# Interface chemistry of a nanobody designed against MliC

A surface that mixes hydrophobic and polar side chains asks a binder to cover the former without leaving the latter buried and unpaired. The site considered here, on the membrane-bound lysozyme inhibitor of c-type lysozyme (MliC) from Rhodobacterales, presents such a mixture across several β-strands and adjoining loops.

Target sequence: MKKIALLLAFLPAAAFAEERVFECDAPDAEHPEMAAKLVKYDGQQKGHITIGDIDKDVDVFPGLDTLTYLYIGDGYTLHYNVHPEKGTFDYSASGSKSGWGKGACREITGQ

Starting nanobody (VHH): EVQLVESGGGLVQPGGSLTLSCAASGFTIRGYLLAWYRQAPGKKRELVAGINRDGYINYADSVKGRFTISRDNAKNSVYLQMNSLRAEDTAVYYCAAFYEDPYDYERPLQYWGQGTLVTVSS

A model of the two together, with the target as the first chain:
């Protein structure tokens, strides 16, 4: 099921559906599961998240200098806020995964 | 002290309209992404609409063309105009706020309201 983003990247007829890919480090050694791969689909307010066991398409809110990813799980919510020009992110979680943090988040270019 | 309070829910017939309001107190909404979520019985909570601090808007596909989100920073409120309501729009509707300041990590980054019930029934 991870192939949605990869399939879009390898289909020549879909060359206009480029993606932005971000790899965000775990915010600290105690929360390795909060490391994230975050994808924004070009031309859409949609993307994909891979965070621990979560592997889902989500809505993405682009701003002037941010991309915001919101995910509602069973008994928790995740909010990841990517700052592409700064190379950072912050996150917050409510419910059973409650917490927050910040870290480095690198855009993967030239793949 | 910090609250999001939804109002405007109720019983409406299919094809009808409602306006939901969400008023914030204890903080200013200016720096926040604001969103409406809904949860029908037995279903997961889902995004309905969101509007970020810069005015960028996103809608769930199931509500595009029928619902309109707006924000009024001066009144510290966010609204959801719901038109052409259908039975499948029946749910508890929640207001949420997610902080978007990239350099301020010293406050809670998300708030949720208690919800307002919308029932679409004959």

Residues are numbered sequentially along each chain, not by an antibody scheme. All structures are modeled, and every binding outcome is a prediction drawn from them rather than a measurement.

In the starting model, the binder's CDR2 lies beside target residues 61–64, its CDR3 reaches across the strands toward target Trp100, and its framework covers target Ile72. Each mutant is made from, and compared with, the best design so far, called the reference.

## 1. N52W

Carrying N52W, the binder is predicted to interact far more weakly with the target than the reference does. Binder Asn52, in CDR2, hydrogen-bonds to the backbone of target Pro62, whereas the mutant cannot be placed reliably. An indole may be too bulky for a position so near the target main chain.

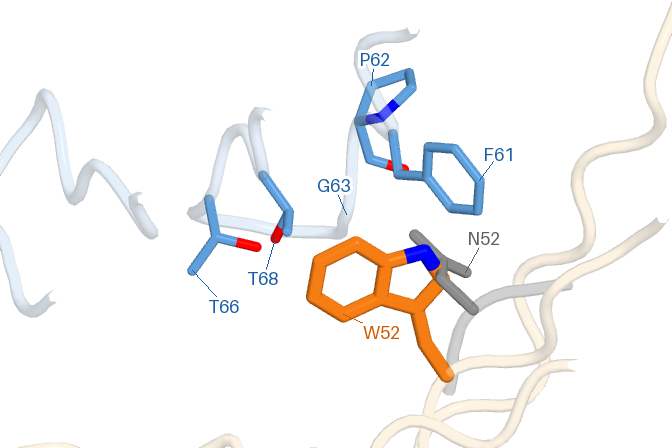
N52W near target Phe61, Pro62 and Gly63, with the old side chain gray, the new one orange and target residues blue. Only one of the repeated predictions is pictured each time, with dashes for its possible hydrogen bonds; some don't hold up in repeat predictions, and the text doesn't count them.

## 2. I57T/E100Q/Q110F

If the binder takes on I57T/E100Q/Q110F, its engagement with the target is expected to be impaired. In the reference, the backbone of binder Ile57 hydrogen-bonds to target Gln45, and binder Glu100 only grazes the surface. Gln110, in CDR3, hydrogen-bonds to target Thr77, Ser92 and Ser94. Phenylalanine cannot replace an amide's hydrogen bonds, but with the mutations combined and the new pose uncertain, this explanation is tentative.

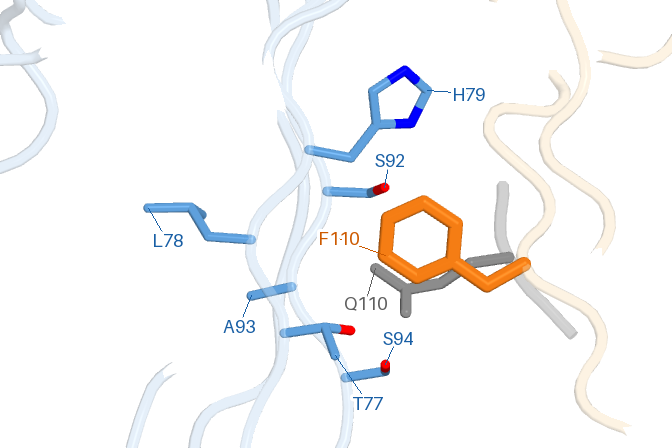
Q110F with target Thr77, His79, Ser92 and Ser94.

## 3. Y99H/Y103A/Q110L

The predicted affinity conferred by Y99H/Y103A/Q110L roughly equals that of the reference, which is retained. In CDR3, Leu110 gives up the glutamine's hydrogen bonds and rests against target Thr77. Binder His99 gains a backbone hydrogen bond to target Asn81, and Ala103 brushes target Lys102 where tyrosine had no steady partner. Binder Asn58 also bonds to the backbone of target Val60. These gains may offset the loss.

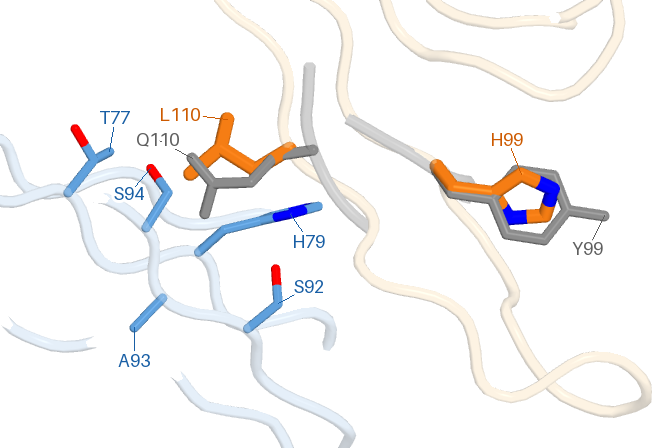
Q110L and Y99H with target Thr77, His79, Ser92 and Ser94.

## 4. N52D/F98I/Y99Q

The mutant N52D/F98I/Y99Q shows a large loss of predicted affinity and no dependable binding geometry. Binder Phe98 originally lies against target Leu70 and His79, while Tyr99 contributes little contact. Isoleucine removes the aromatic face at binder position 98, and Asp52 puts a negative charge where an amide bonded to the backbone of target Pro62. Either could be costly, but their effects are not separated.

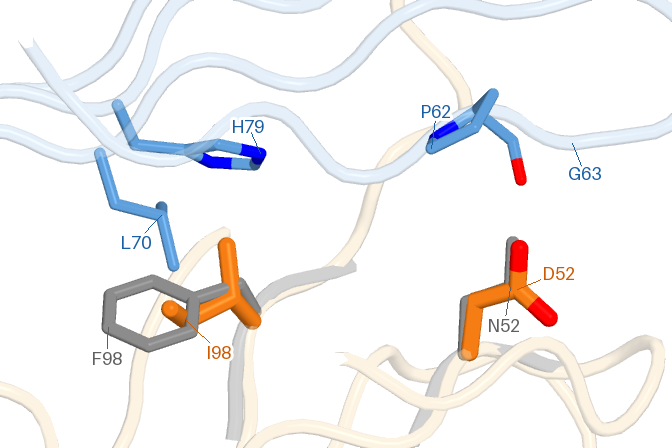
F98I and N52D, laid onto the reference pose, with target Pro62, Gly63, Leu70 and His79.

## 5. L33H

With L33H, the binder forms a far weaker modeled interaction than the reference. Leu33, in CDR1, nestles against target Phe61 and Thr68, and no trustworthy pose emerges with histidine. A rigid, polar imidazole is probably a poor substitute for leucine on this largely nonpolar patch.

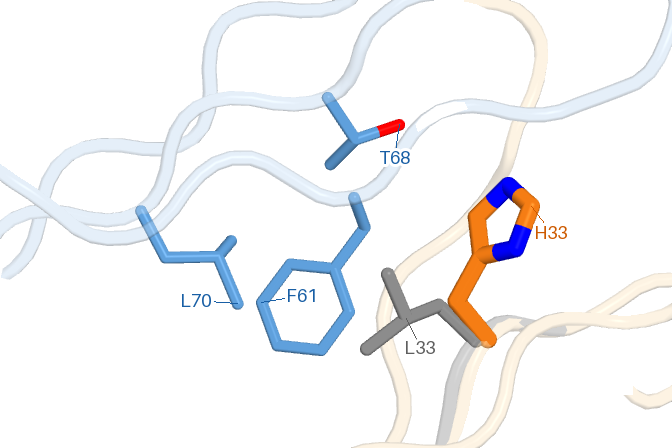
L33H, superimposed on the reference pose, with target Phe61, Thr68 and Leu70.

## 6. G50F

Introducing G50F is expected to impair engagement severely. Binder Gly50, at the start of CDR2, makes only glancing contact with target Phe61, and the mutant's placement is unresolved. Binder Leu33, Leu47 and Asn58 all meet that same ring, so glycine may supply the space in which it sits.

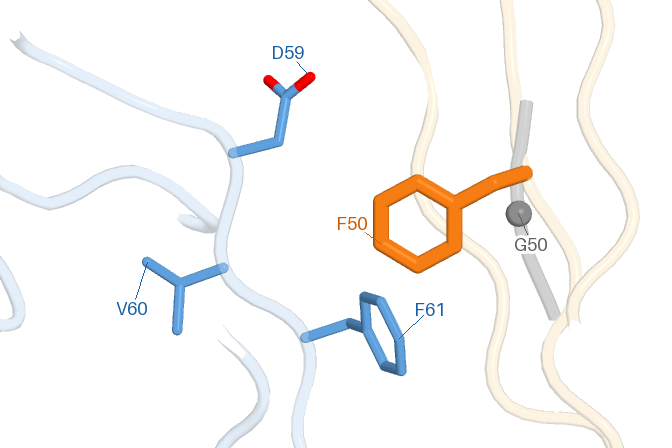
G50F with target Asp59, Val60 and Phe61.

## 7. Y56E/N58G/E100K

The computed affinity of Y56E/N58G/E100K trails that of the reference by a wide margin. Binder Tyr56 originally covers target Pro62, and Asn58 meets target Gln45 and Phe61. The mutant, which has no reliable pose, replaces both CDR2 side chains and reverses the charge at the lightly engaged binder position 100. Lost packing is a plausible cause, although no single mutation can be blamed.

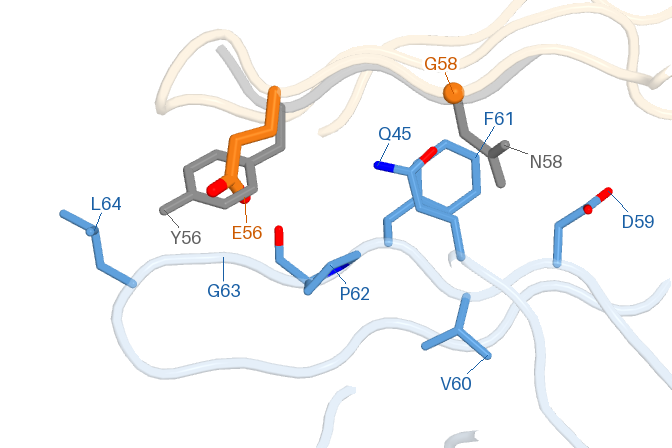
N58G and Y56E, laid onto the reference pose, with target Gln45, Phe61 and Pro62.

## 8. N52S

N52S gives approximate parity in predicted affinity and is not carried forward. Binder Ser52 only skims target Pro62, losing the asparagine's hydrogen bond to its backbone. That bond therefore appears dispensable, which suggests that the tryptophan penalty arises from bulk. The aspartate mutant may instead suffer from its charge or its accompanying mutations.

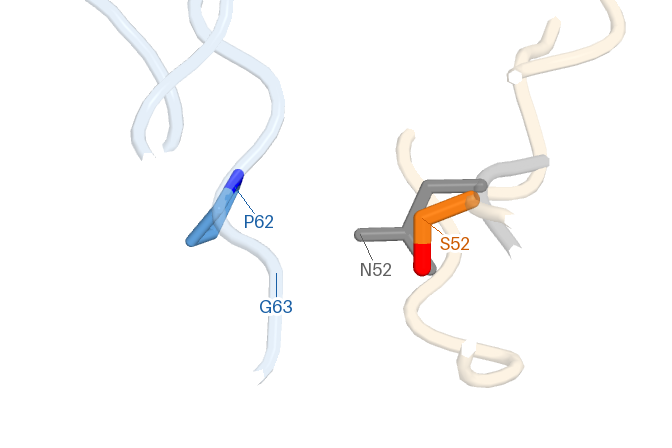
N52S with target Pro62 and Gly63.

## 9. F98W/E100L/P102D

Carrying F98W/E100L/P102D, the binder is predicted to interact more weakly than the reference. These CDR3 mutations enlarge the ring facing target Leu70 and His79, put a hydrophobic residue near target Thr66, Thr68 and Asn81, and replace the proline resting on target His83. Crowding or an altered loop shape could be responsible, but the modeled complex is too uncertain to say.

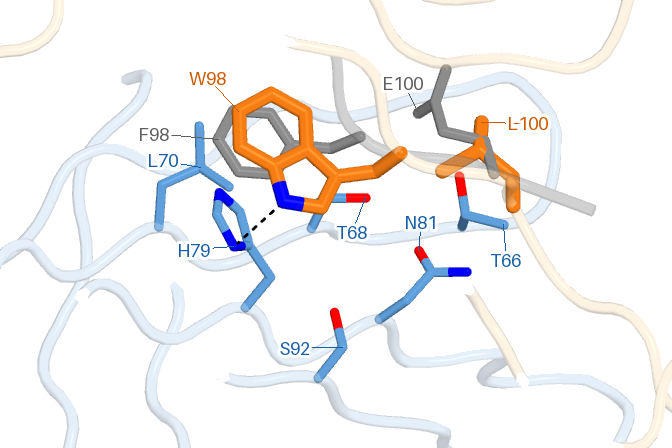
F98W and E100L with target Thr68, Leu70, His79 and Asn81.

## 10. G50M

If the binder acquires G50M, its engagement is predicted to be greatly impaired. Glycine's light contact with target Phe61 gives way to a complex with no well-defined arrangement. Methionine is flexible yet fares as poorly as phenylalanine, pointing to side-chain volume as the likely difficulty.

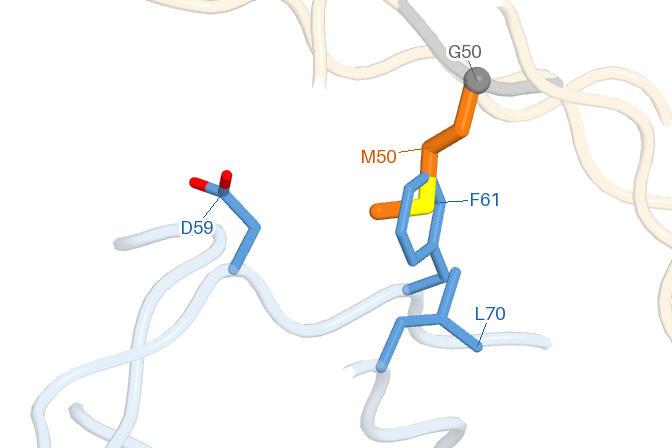
G50M, superimposed on the reference pose, with target Asp59, Phe61 and Leu70.

## 11. R53P

The predicted affinity with R53P about matches that of the reference, which remains the starting design. Arg53, in CDR2, has only marginal contact with target Asp65, and proline has no persistent partner. In this background there seems to be little interaction to lose.

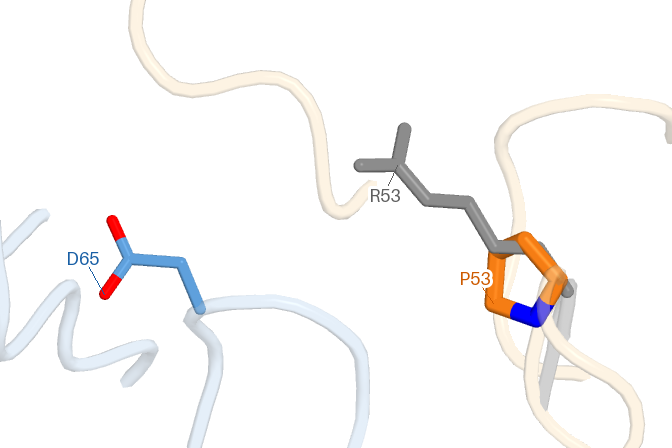
R53P with target Asp65.

## 12. L109Y

L109Y yields a gain in predicted affinity and becomes the reference. In CDR3, Leu109 contacts target Ser92 and Trp100, whereas Tyr109 leans on Trp100 alone. The neighboring binder Gln110 gains packing against target Thr77. Tyrosine may offer the indole a better aromatic partner, or it may help by resettling the adjacent loop.

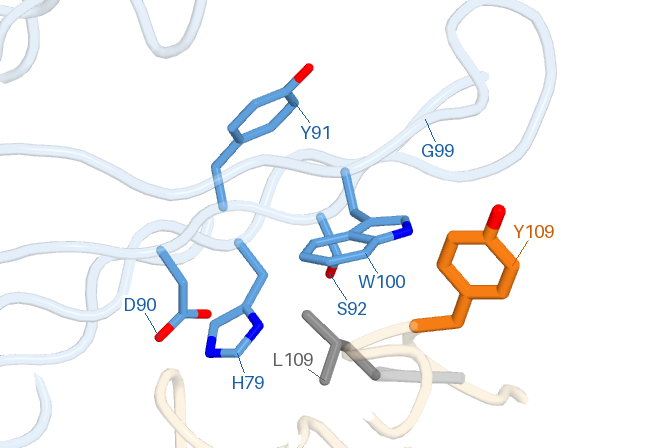
L109Y with target His79, Asp90, Ser92 and Trp100.

## 13. N58K/Y99L/Q110T

With N58K/Y99L/Q110T added, the binder forms a far stronger predicted interaction than the reference, and all three mutations are carried forward with L109Y. Binder Lys58 keeps the asparagine's packing against target Gln45 and Phe61, hydrogen-bonds to the Gln45 backbone and adds a salt bridge to target Asp59. Its long aliphatic stem and charged tip suit a ring flanked by an acid.

The backbone of binder residue 99, already bonded to target His79 in this reference, now also bonds to target Asn81. Binder Thr110 hydrogen-bonds to target His79 and Ser92, in place of the glutamine's bonds to Thr77, Ser92 and Ser94. In CDR2, Asn52 and Asp54 gain packing against target Phe61 and Gly63, respectively, and Arg53 gains a hydrogen bond to target Thr66. Both loops appear better seated, and the credit belongs to the combination.

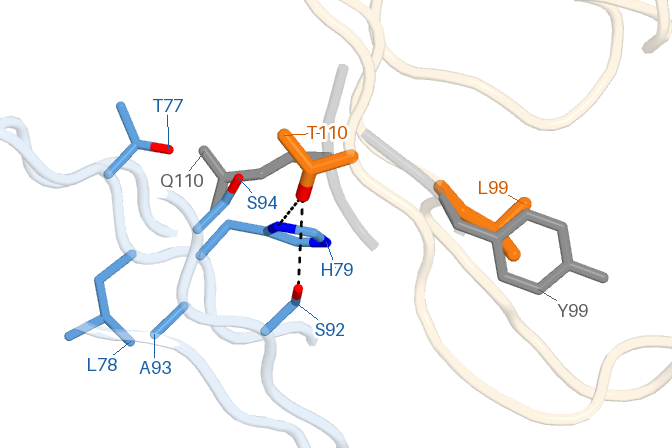
Q110T and Y99L with target Thr77, His79, Ser92 and Ser94.

## 14. Y56I

On taking up Y56I, the binder is expected to engage the target far less well. In the current reference, binder Tyr56 hydrogen-bonds to target Gln45 and lies against Gln45, Phe61 and Pro62. The mutant cannot be positioned with confidence. Isoleucine lacks both the broad ring and the hydroxyl, so hydrophobicity alone seems insufficient here.

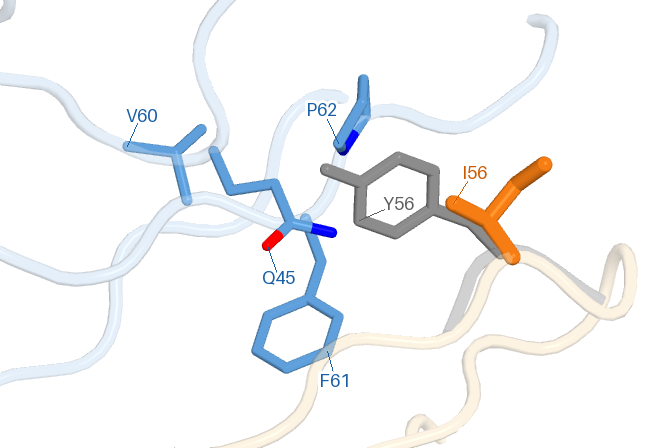
Y56I, laid onto the reference pose, with target Gln45, Phe61 and Pro62.

## 15. R53I/E100Q/E106S

The modeled affinity of R53I/E100Q/E106S falls far below that of the reference. Binder Arg53 now forms a salt bridge with target Asp65 and a hydrogen bond to Thr66, and isoleucine loses both. Binder Gln100 bonds to target Thr68 in place of a backbone bond to Asn81, while Ser106 loses faint contact with target Trp100 and Lys102. Binder Leu33, Asn52 and Pro102 also lose packing. Arg53 may matter more than when proline was tolerated there, although this mutant does not isolate it.

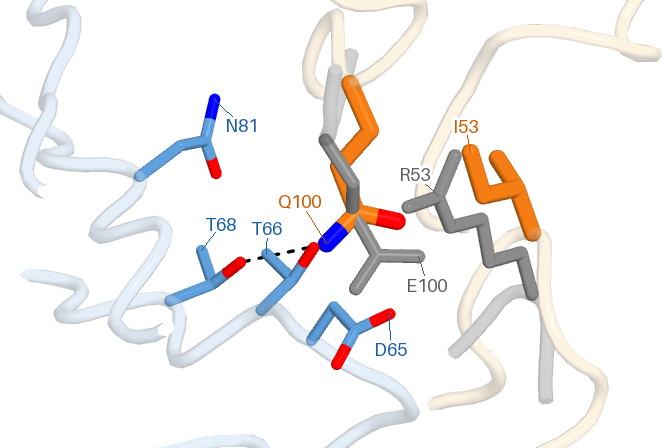
E100Q and R53I with target Asp65, Thr66, Thr68 and Asn81.

## 16. G50W

G50W produces a large loss of predicted affinity. Binder Gly50 still sits at the edge of contact with target Phe61, and the mutant adopts no credible pose. As with phenylalanine and methionine, the simplest inference is that a large side chain does not fit.

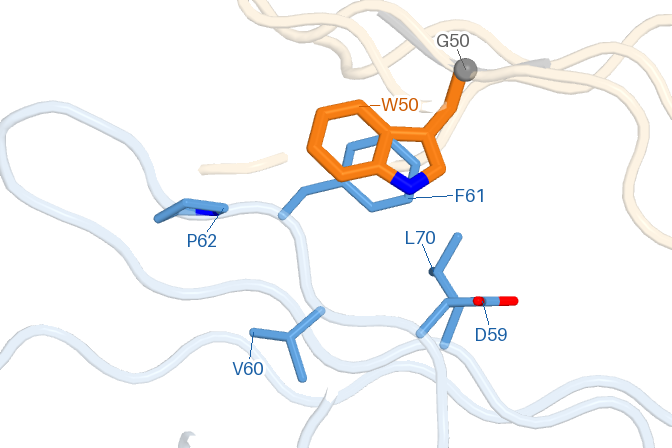
G50W, superimposed on the reference pose, with target Asp59, Phe61, Pro62 and Leu70.

## The final design and what the target favors

The best design is N58K/Y99L/L109Y/Q110T. It is predicted to bind far better than the starting nanobody, and its interface is modeled with confidence.

Final sequence: EVQLVESGGGLVQPGGSLTLSCAASGFTIRGYLLAWYRQAPGKKRELVAGINRDGYIKYADSVKGRFTISRDNAKNSVYLQMNSLRAEDTAVYYCAAFLEDPYDYERPYTYWGQGTLVTVSS

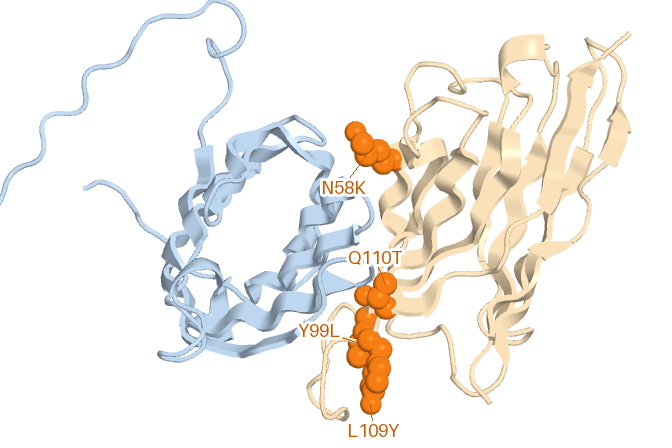
The final complex, with the target pale blue, the binder pale orange and side chains that differ from the start as orange spheres.

The predictions favor a binder that surrounds target Phe61 while leaving it room: leucine at binder position 33, glycine at 50, a small neutral residue at 52 and tyrosine at 56. Nearby, binder Lys58 and Arg53 complement target Asp59 and Asp65, although support for these charges comes only from combined mutations.

In CDR3, the favored design keeps Phe98 against target Leu70 and His79, and uses the backbone of residues 99 and 100 to bond to the target strand bearing His79 and Asn81. It places a short polar side chain at binder position 110, though leucine is tolerated there in one combination. Tyrosine is preferred to leucine at 109, but its role is unsettled, since binder Arg107 and Pro108 are the residues covering target Trp100 in the final model.

The predictions argue against bulk at binder positions 50 and 52, histidine at 33 and loss of the ring at 56. They also favor caution with any lightly contacting position near target Phe61, where apparently unused space may be needed to accommodate the target.